Substitutions in a minibinder against a MerR family protein

The target is a MerR family DNA-binding protein from Gammaproteobacteria.

Target sequence: MRIAELEQRTGVSRHTLRYYEKQGLLREVDRRGNNYRDYPEPAVARVAMVRQLKGLGFSLKEIREVLDALRDDRIDCAQGAALMAEKREAVERRMAELSEVRDLLAREQRKLEESAARSRGT

Starting binder and first reference: GVAKIALTSAKWVLALFSGQLSPKNIEEYERKASAIIADARRRERGMDEEEKSRLLDEAMDNILYTMYKLLLEQRAEDAATGKPPPQ

Folding the sequences together gives this model.
């Protein structure tokens, strides 16, 4: 398929898809003699995999390293579980940070509401 | 071997996406993935490293494509019944 069809089927912009290819995340594209990119049907699934891993907090570089490690038999399910635990812990830290920001905003909101009420009540 | 890597990859793919599938579609994935792995096990005998590399790419792509098609089927089933996605 052409890149426009891959964009439509995956919901990923062609700019991003070209970036995935540059990062080695798409399987080699069969080039015709006119320099057009032609993607095999499984490319839609590979893009879906990359998007899922990005949603879990992996960078594109980390995704390529994980996929290469899998392909080279350098990572198993136990190592995969450990990597997922690391990403879960990072998400939990971020949730705690966002909780602190939420609480700060709530306090500052109350202060400003009180100040506005005093000015109005005068 | 190719079959070992394909098995590990199939387990990884299942772990990433199984929360989006019904139990029936998980069973279908496992059946189809097992067939892909068995085929790879038969075909890798007598292959050189380059041939095994291409076979591995084929097997991993087919495993992932199997999951992708089942995710599409799951979403179509949910839309038809008004069910929210499993996760």
């Amino acid at each position: 398929m052409r890149i426009a069809e891959l964009e439509q089927r995956t919901g990923v912009s062609r700019h991003t898809l070209r970036y995935y290819e540059k990062q080695g995340l798409l399987r080699e594209v069969d080039r015709r003699g006119n320099n057009y990119r032609d993607y095999p049907e499984p490319a839609v699934a590979r893009v879906a995999m990359v998007r899922q891993l990005k949603g879990l907090g992996f960078s594109l570089k980390e995704i390529r390293e994980v996929l290469d490690a899998l392909r080279d038999d350098r990572i198993d399910c136990a190592q995969g579980a450990a990597l997922m635990a690391e990403k879960r812990e990072a998400v939990e830290r971020r949730m705690a940070e966002l909780s602190e920001v939420r609480d700060l905003l709530a306090r500052e909101q109350r202060k400003l509401e009180e100040s506005a009420a005093r000015s109005r009540g005068t | 071997g190719v079959a070992k890597i394909a098995l590990t990859s199939a387990k990884w793919v299942l772990a990433l996406f199984s929360g989006q599938l019904s139990p029936k579609n998980i069973e279908e994935y496992e059946r189809k993935a097992s067939a892909i792995i068995a085929d790879a096990r038969r075909r890798e005998r007598g292959m050189d490293e380059e041939e095994k590399s291409r076979l591995l790419d084929e097997a991993m792509d087919n495993i992932l494509y199997t999951m992708y098609k089942l995710l599409l089927e799951q979403r179509a089933e949910d839309a038809a019944t008004g069910k929210p996605p499993p996760q």

All structures and binding effects here are computed estimates that no experiment has tested.

Q: W12→F alters a residue in the binder's first helix that lies against target V66, L70, G80 and M84. Is predicted binding gained or reduced?

A: Reduced. F12 loses M84 while keeping the others, and binder L64 loses target A45. The smaller ring probably fills this hydrophobic patch less fully.

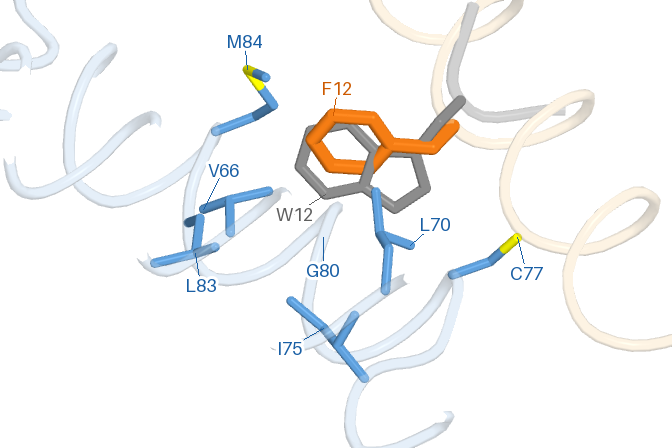
W12→F near target V66, L70, G80 and M84, with the old side chain gray, the new one orange and target residues blue. These views use one predicted model apiece and draw its polar contacts as dashes; a bond that most other predictions lack is treated as absent in the text.

Q: Binder D57, in the third helix, forms a salt bridge with target R71. Would D57→Y hurt the binder's modelled grip?

A: Yes, severely. The mutant has no reliable bound pose, plausibly because neutral tyrosine cannot balance the arginine's charge.

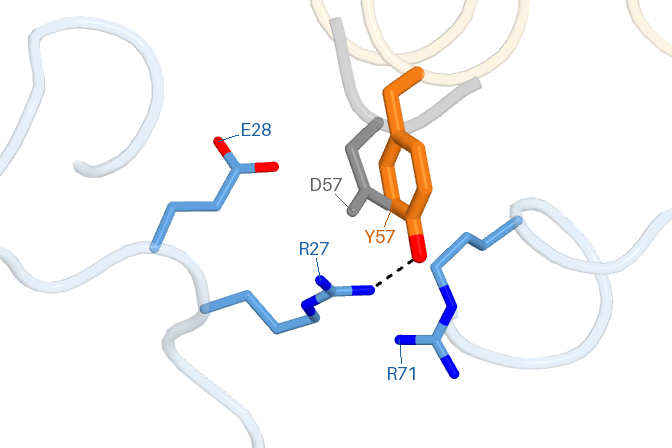
D57→Y with target R27, E28 and R71.

Q: Binder L56, next door, rests against target R71. What is the predicted effect of L56→D on binding?

A: Negative, and strongly so. The binder can no longer be placed with confidence. Although aspartate can pair with arginine, this position may need nonpolar contact with the arginine's long side chain.

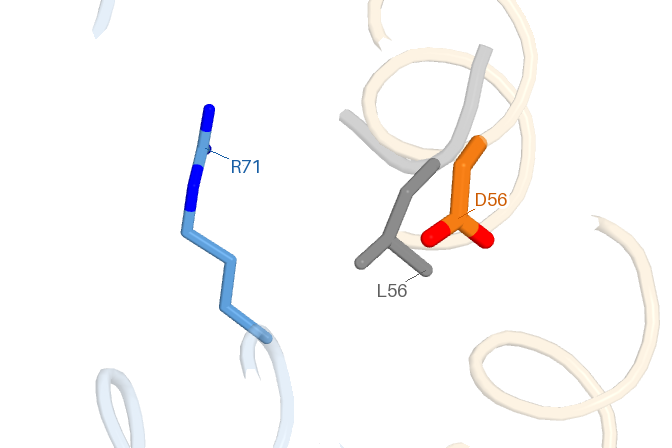
Binder L56→D with target R71.

Q: Binder A59, in the third helix, has no consistent contact with the target. After A59→T, is the binder expected to bind more or less avidly?

A: More avidly, it seems, and this mutant becomes the reference. T59 also lacks a consistent contact, though binder W12 now reaches target I75. The effect may be indirect; the contacts at 59 do not explain it.

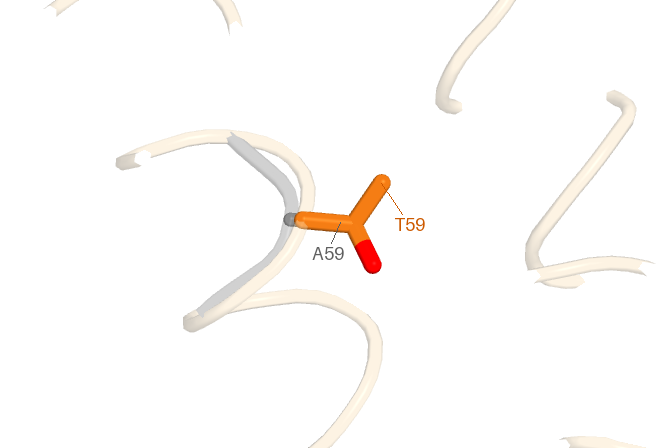
A59→T, with no target residue near enough to draw.

Q: L64→F alters a third-helix binder residue that touches target A45, R46 and M49. Is predicted binding gained or reduced?

A: Reduced. F64 keeps M49 but trades A45 and R46 for target L67. Binder V13 picks up M49, while binder Y65 loses target V44. The bulkier ring may force the surrounding interface to shift.

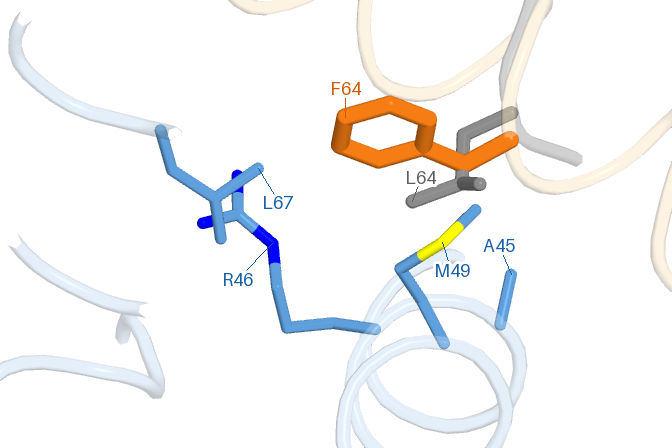
L64→F with target A45, R46, M49 and L67.

Q: Binder Y65, in the third helix, hydrogen-bonds to target E41 and lies against E41, V44 and A45. Would Y65→M hurt the modelled grip?

A: No, it would improve it, and the substitution joins A59→T in the reference. M65 gives up the hydrogen bond, keeps those neighbours and adds target P42. Binder D61 loses its salt bridge to target R46. A better fit of the flexible, nonpolar methionine may outweigh these polar losses.

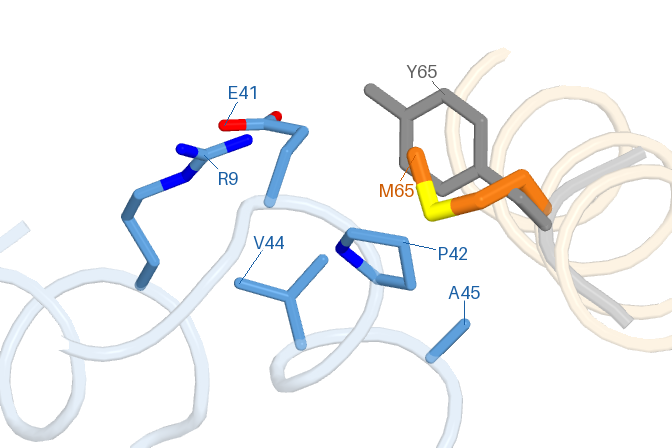
Y65→M with target E41, P42, V44 and A45.

Q: In the new reference, binder L64 still meets target A45, R46 and M49. What is the predicted effect of L64→W on binding?

A: Negative. W64 holds R46 and M49 and reaches target L67, but loses A45. As with phenylalanine, there seems to be too little room for a ring.

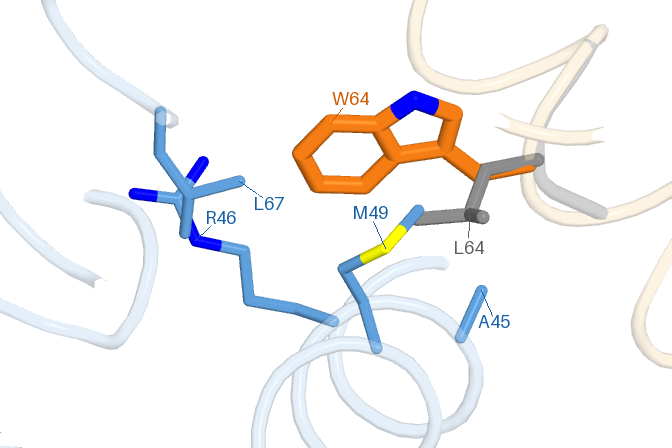
L64→W with target A45, R46, M49 and L67.

Q: Binder L16, in the first helix, touches target M49 and L53 and has a backbone hydrogen bond with target Q52. After L16→K, should the binder bind more or less avidly?

A: Far less avidly, by prediction, with no dependable bound arrangement. Burying a charge against methionine and leucine is probably too costly.

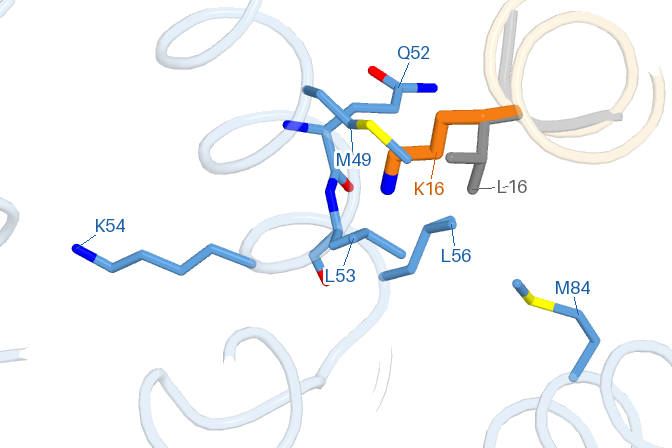
L16→K laid onto the reference pose, with target M49, Q52 and L53.

Q: Binder D61, in the third helix, forms a salt bridge with target R27 and touches target P42. Is predicted binding gained or reduced with D61→S?

A: Greatly reduced, and the binder's placement becomes uncertain. Serine is polar but short and uncharged, so the loss of the pairing with R27 is the likely cause.

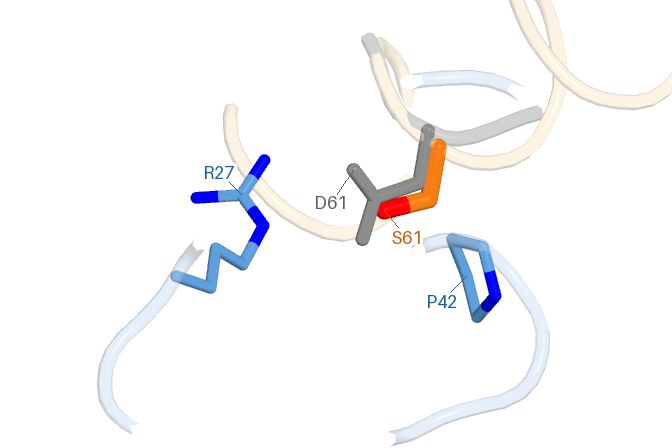
D61→S laid onto the reference pose, with target R27 and P42.

Q: D61→W replaces the same binder aspartate beside target R27 and P42. Would it hurt the modelled grip?

A: Yes, it would weaken it sharply, and no convincing complex emerges. With both a small and a large neutral residue failing, the negative charge appears to be what matters.

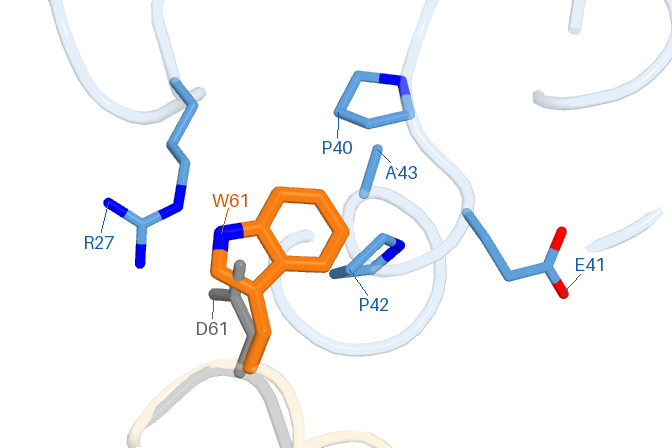
D61→W laid onto the reference pose, with target R27, E41 and P42.

Q: Binder Q20, in the first helix, hydrogen-bonds to target Q52. What is the predicted effect of Q20→F on binding?

A: Negative, by a wide margin. The mutant finds no trustworthy position on the target. Phenylalanine cannot replace the amide's hydrogen bond, and its ring may suit this polar spot poorly.

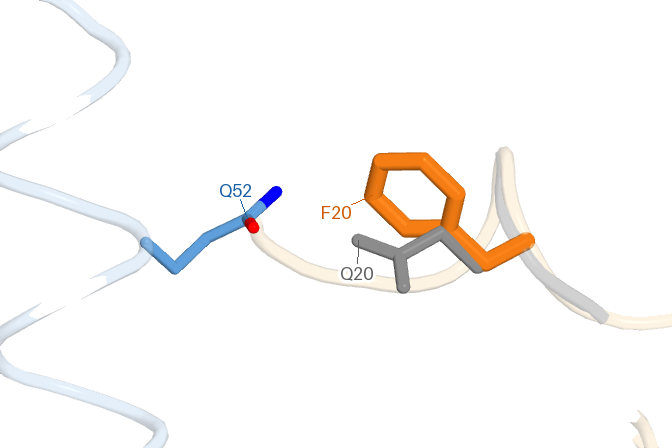
Q20→F laid onto the reference pose, with target Q52.

Q: Binder K4, early in the first helix, makes a salt bridge with target D73. After K4→L, is binding expected to be more or less avid?

A: Much less avid, it seems, and the bound pose is in doubt. Leucine offers no charge to the aspartate, which suggests that the bridge helps anchor this end of the helix.

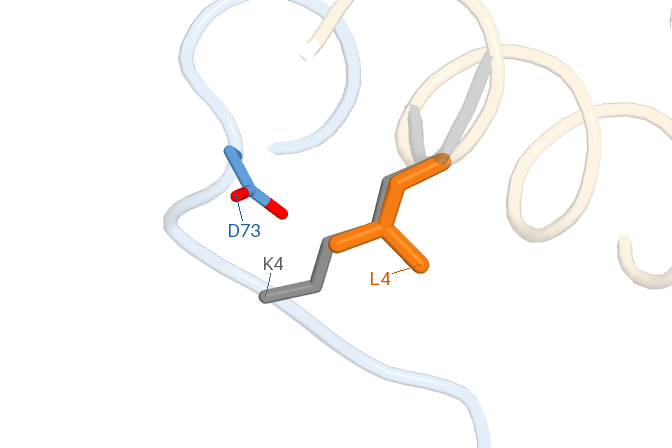
K4→L laid onto the reference pose, with target D73.

Q: Binder D78, late in the third helix, makes no lasting contact with the target. Is predicted binding gained or reduced with D78→N?

A: Neither; it is about the same, and the reference keeps D78. N78 has no regular partner on the target either, so the charge here probably matters little.

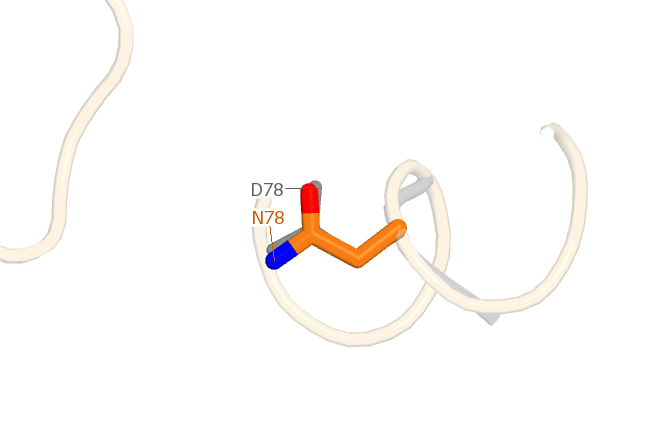
D78→N, with no target residue near enough to draw.

Q: L64→G removes the binder side chain that meets target A45, R46 and M49. Would it hurt the modelled grip?

A: No, it would improve it, and this mutant becomes the reference. G64 only grazes A45, while binder V13 gains contact with M49. Since both larger residues did worse than leucine, relief of crowding is a plausible reason. The V13 contact alone is not enough, as it also appears with F64.

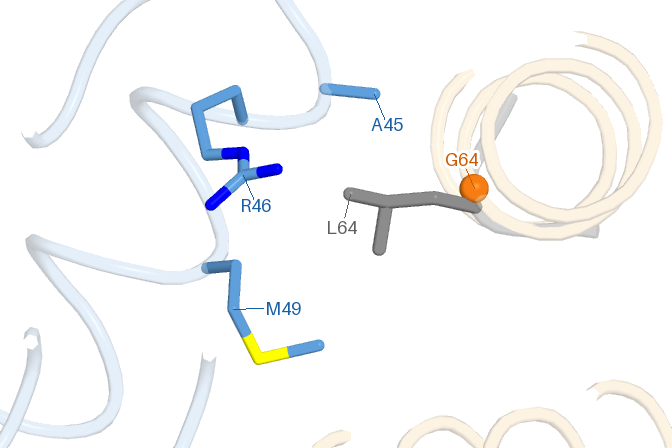
L64→G with target A45, R46 and M49.

Q: Binder D57 now touches target R27 as well as forming its salt bridge with target R71. What is the predicted effect of D57→S on binding?

A: Strongly negative, with no credible docking arrangement. Small serine fails as bulky tyrosine does, which points to lost charge more than to size.

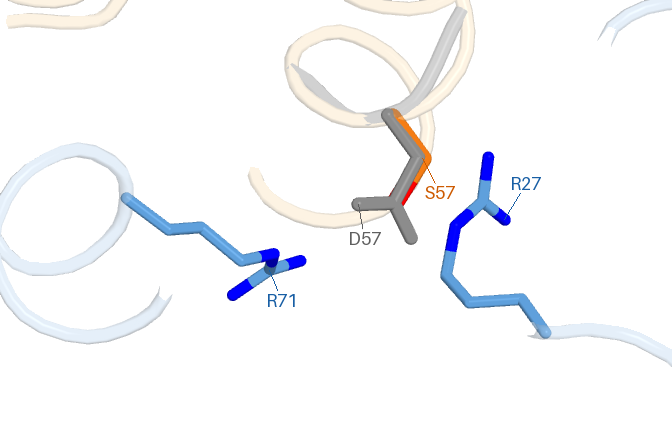
D57→S laid onto the reference pose, with target R27 and R71.

Q: Binder L56 still leans on target R71. After L56→Y, is the binder expected to bind more or less avidly?

A: Far less avidly, it seems, and its position on the target is unresolved. Tyrosine is larger and more polar than leucine. Together with the aspartate mutant, this suggests a need for a nonpolar side chain of moderate size.

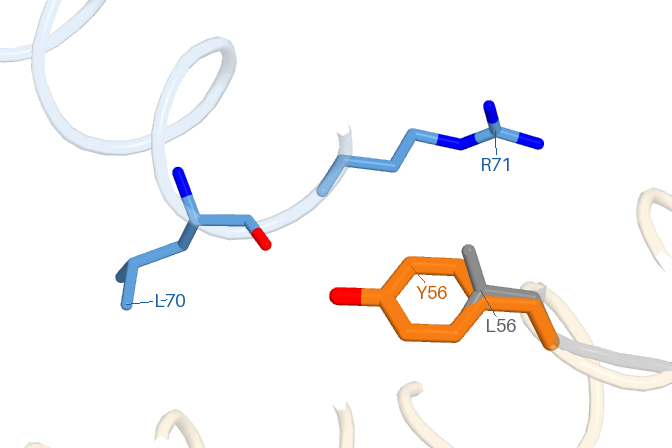
Binder L56→Y laid onto the reference pose, with target L70 and R71.

Q: Binder K4 lies against target D73 and forms a salt bridge with it. Is predicted binding gained or reduced with K4→R?

A: Neither; it is essentially unchanged, and the reference keeps K4. R4 preserves the salt bridge. Given the result with leucine, positive charge seems to count for more than the side chain's exact shape.

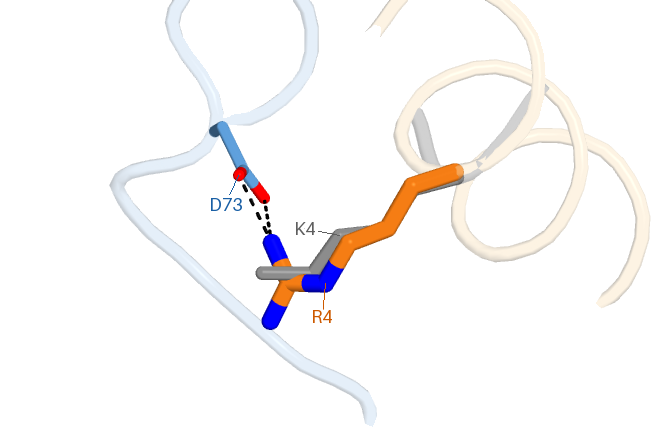
K4→R with target D73.

The best design overall carries A59→T, L64→G and Y65→M, and its predicted binding ranks far above that of the starting binder.

Final sequence: GVAKIALTSAKWVLALFSGQLSPKNIEEYERKASAIIADARRRERGMDEEEKSRLLDETMDNIGMTMYKLLLEQRAEDAATGKPPPQ

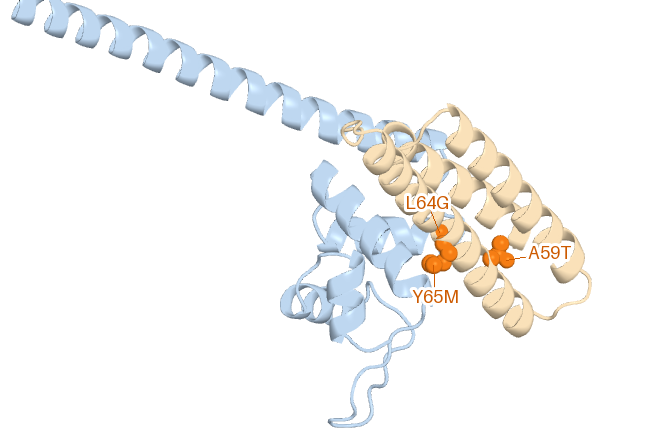
The whole final complex, with the target pale blue, the binder pale orange and the side chains that differ from the start as orange spheres.

The predictions favor a binder that matches the target's charges: lysine or arginine at 4 for target D73, and aspartates at 57 and 61 for target R71 and R27. They also favor a hydrogen-bonding glutamine at 20 for target Q52.

For nonpolar contact, they prefer binder W12 on the patch around target V66, L70 and M84, binder L16 against target M49 and L53, and binder L56 along target R71. Methionine at 65 suits the surface around target P42 and V44, glycine is the best residue tried at 64, and threonine at 59 helps without a consistent contact of its own.

The changes to avoid, by these predictions, are neutral residues at binder positions 4, 57 and 61, a charge at 16 or 56, aromatic rings at 20, 56 and 64, and a smaller ring at 12.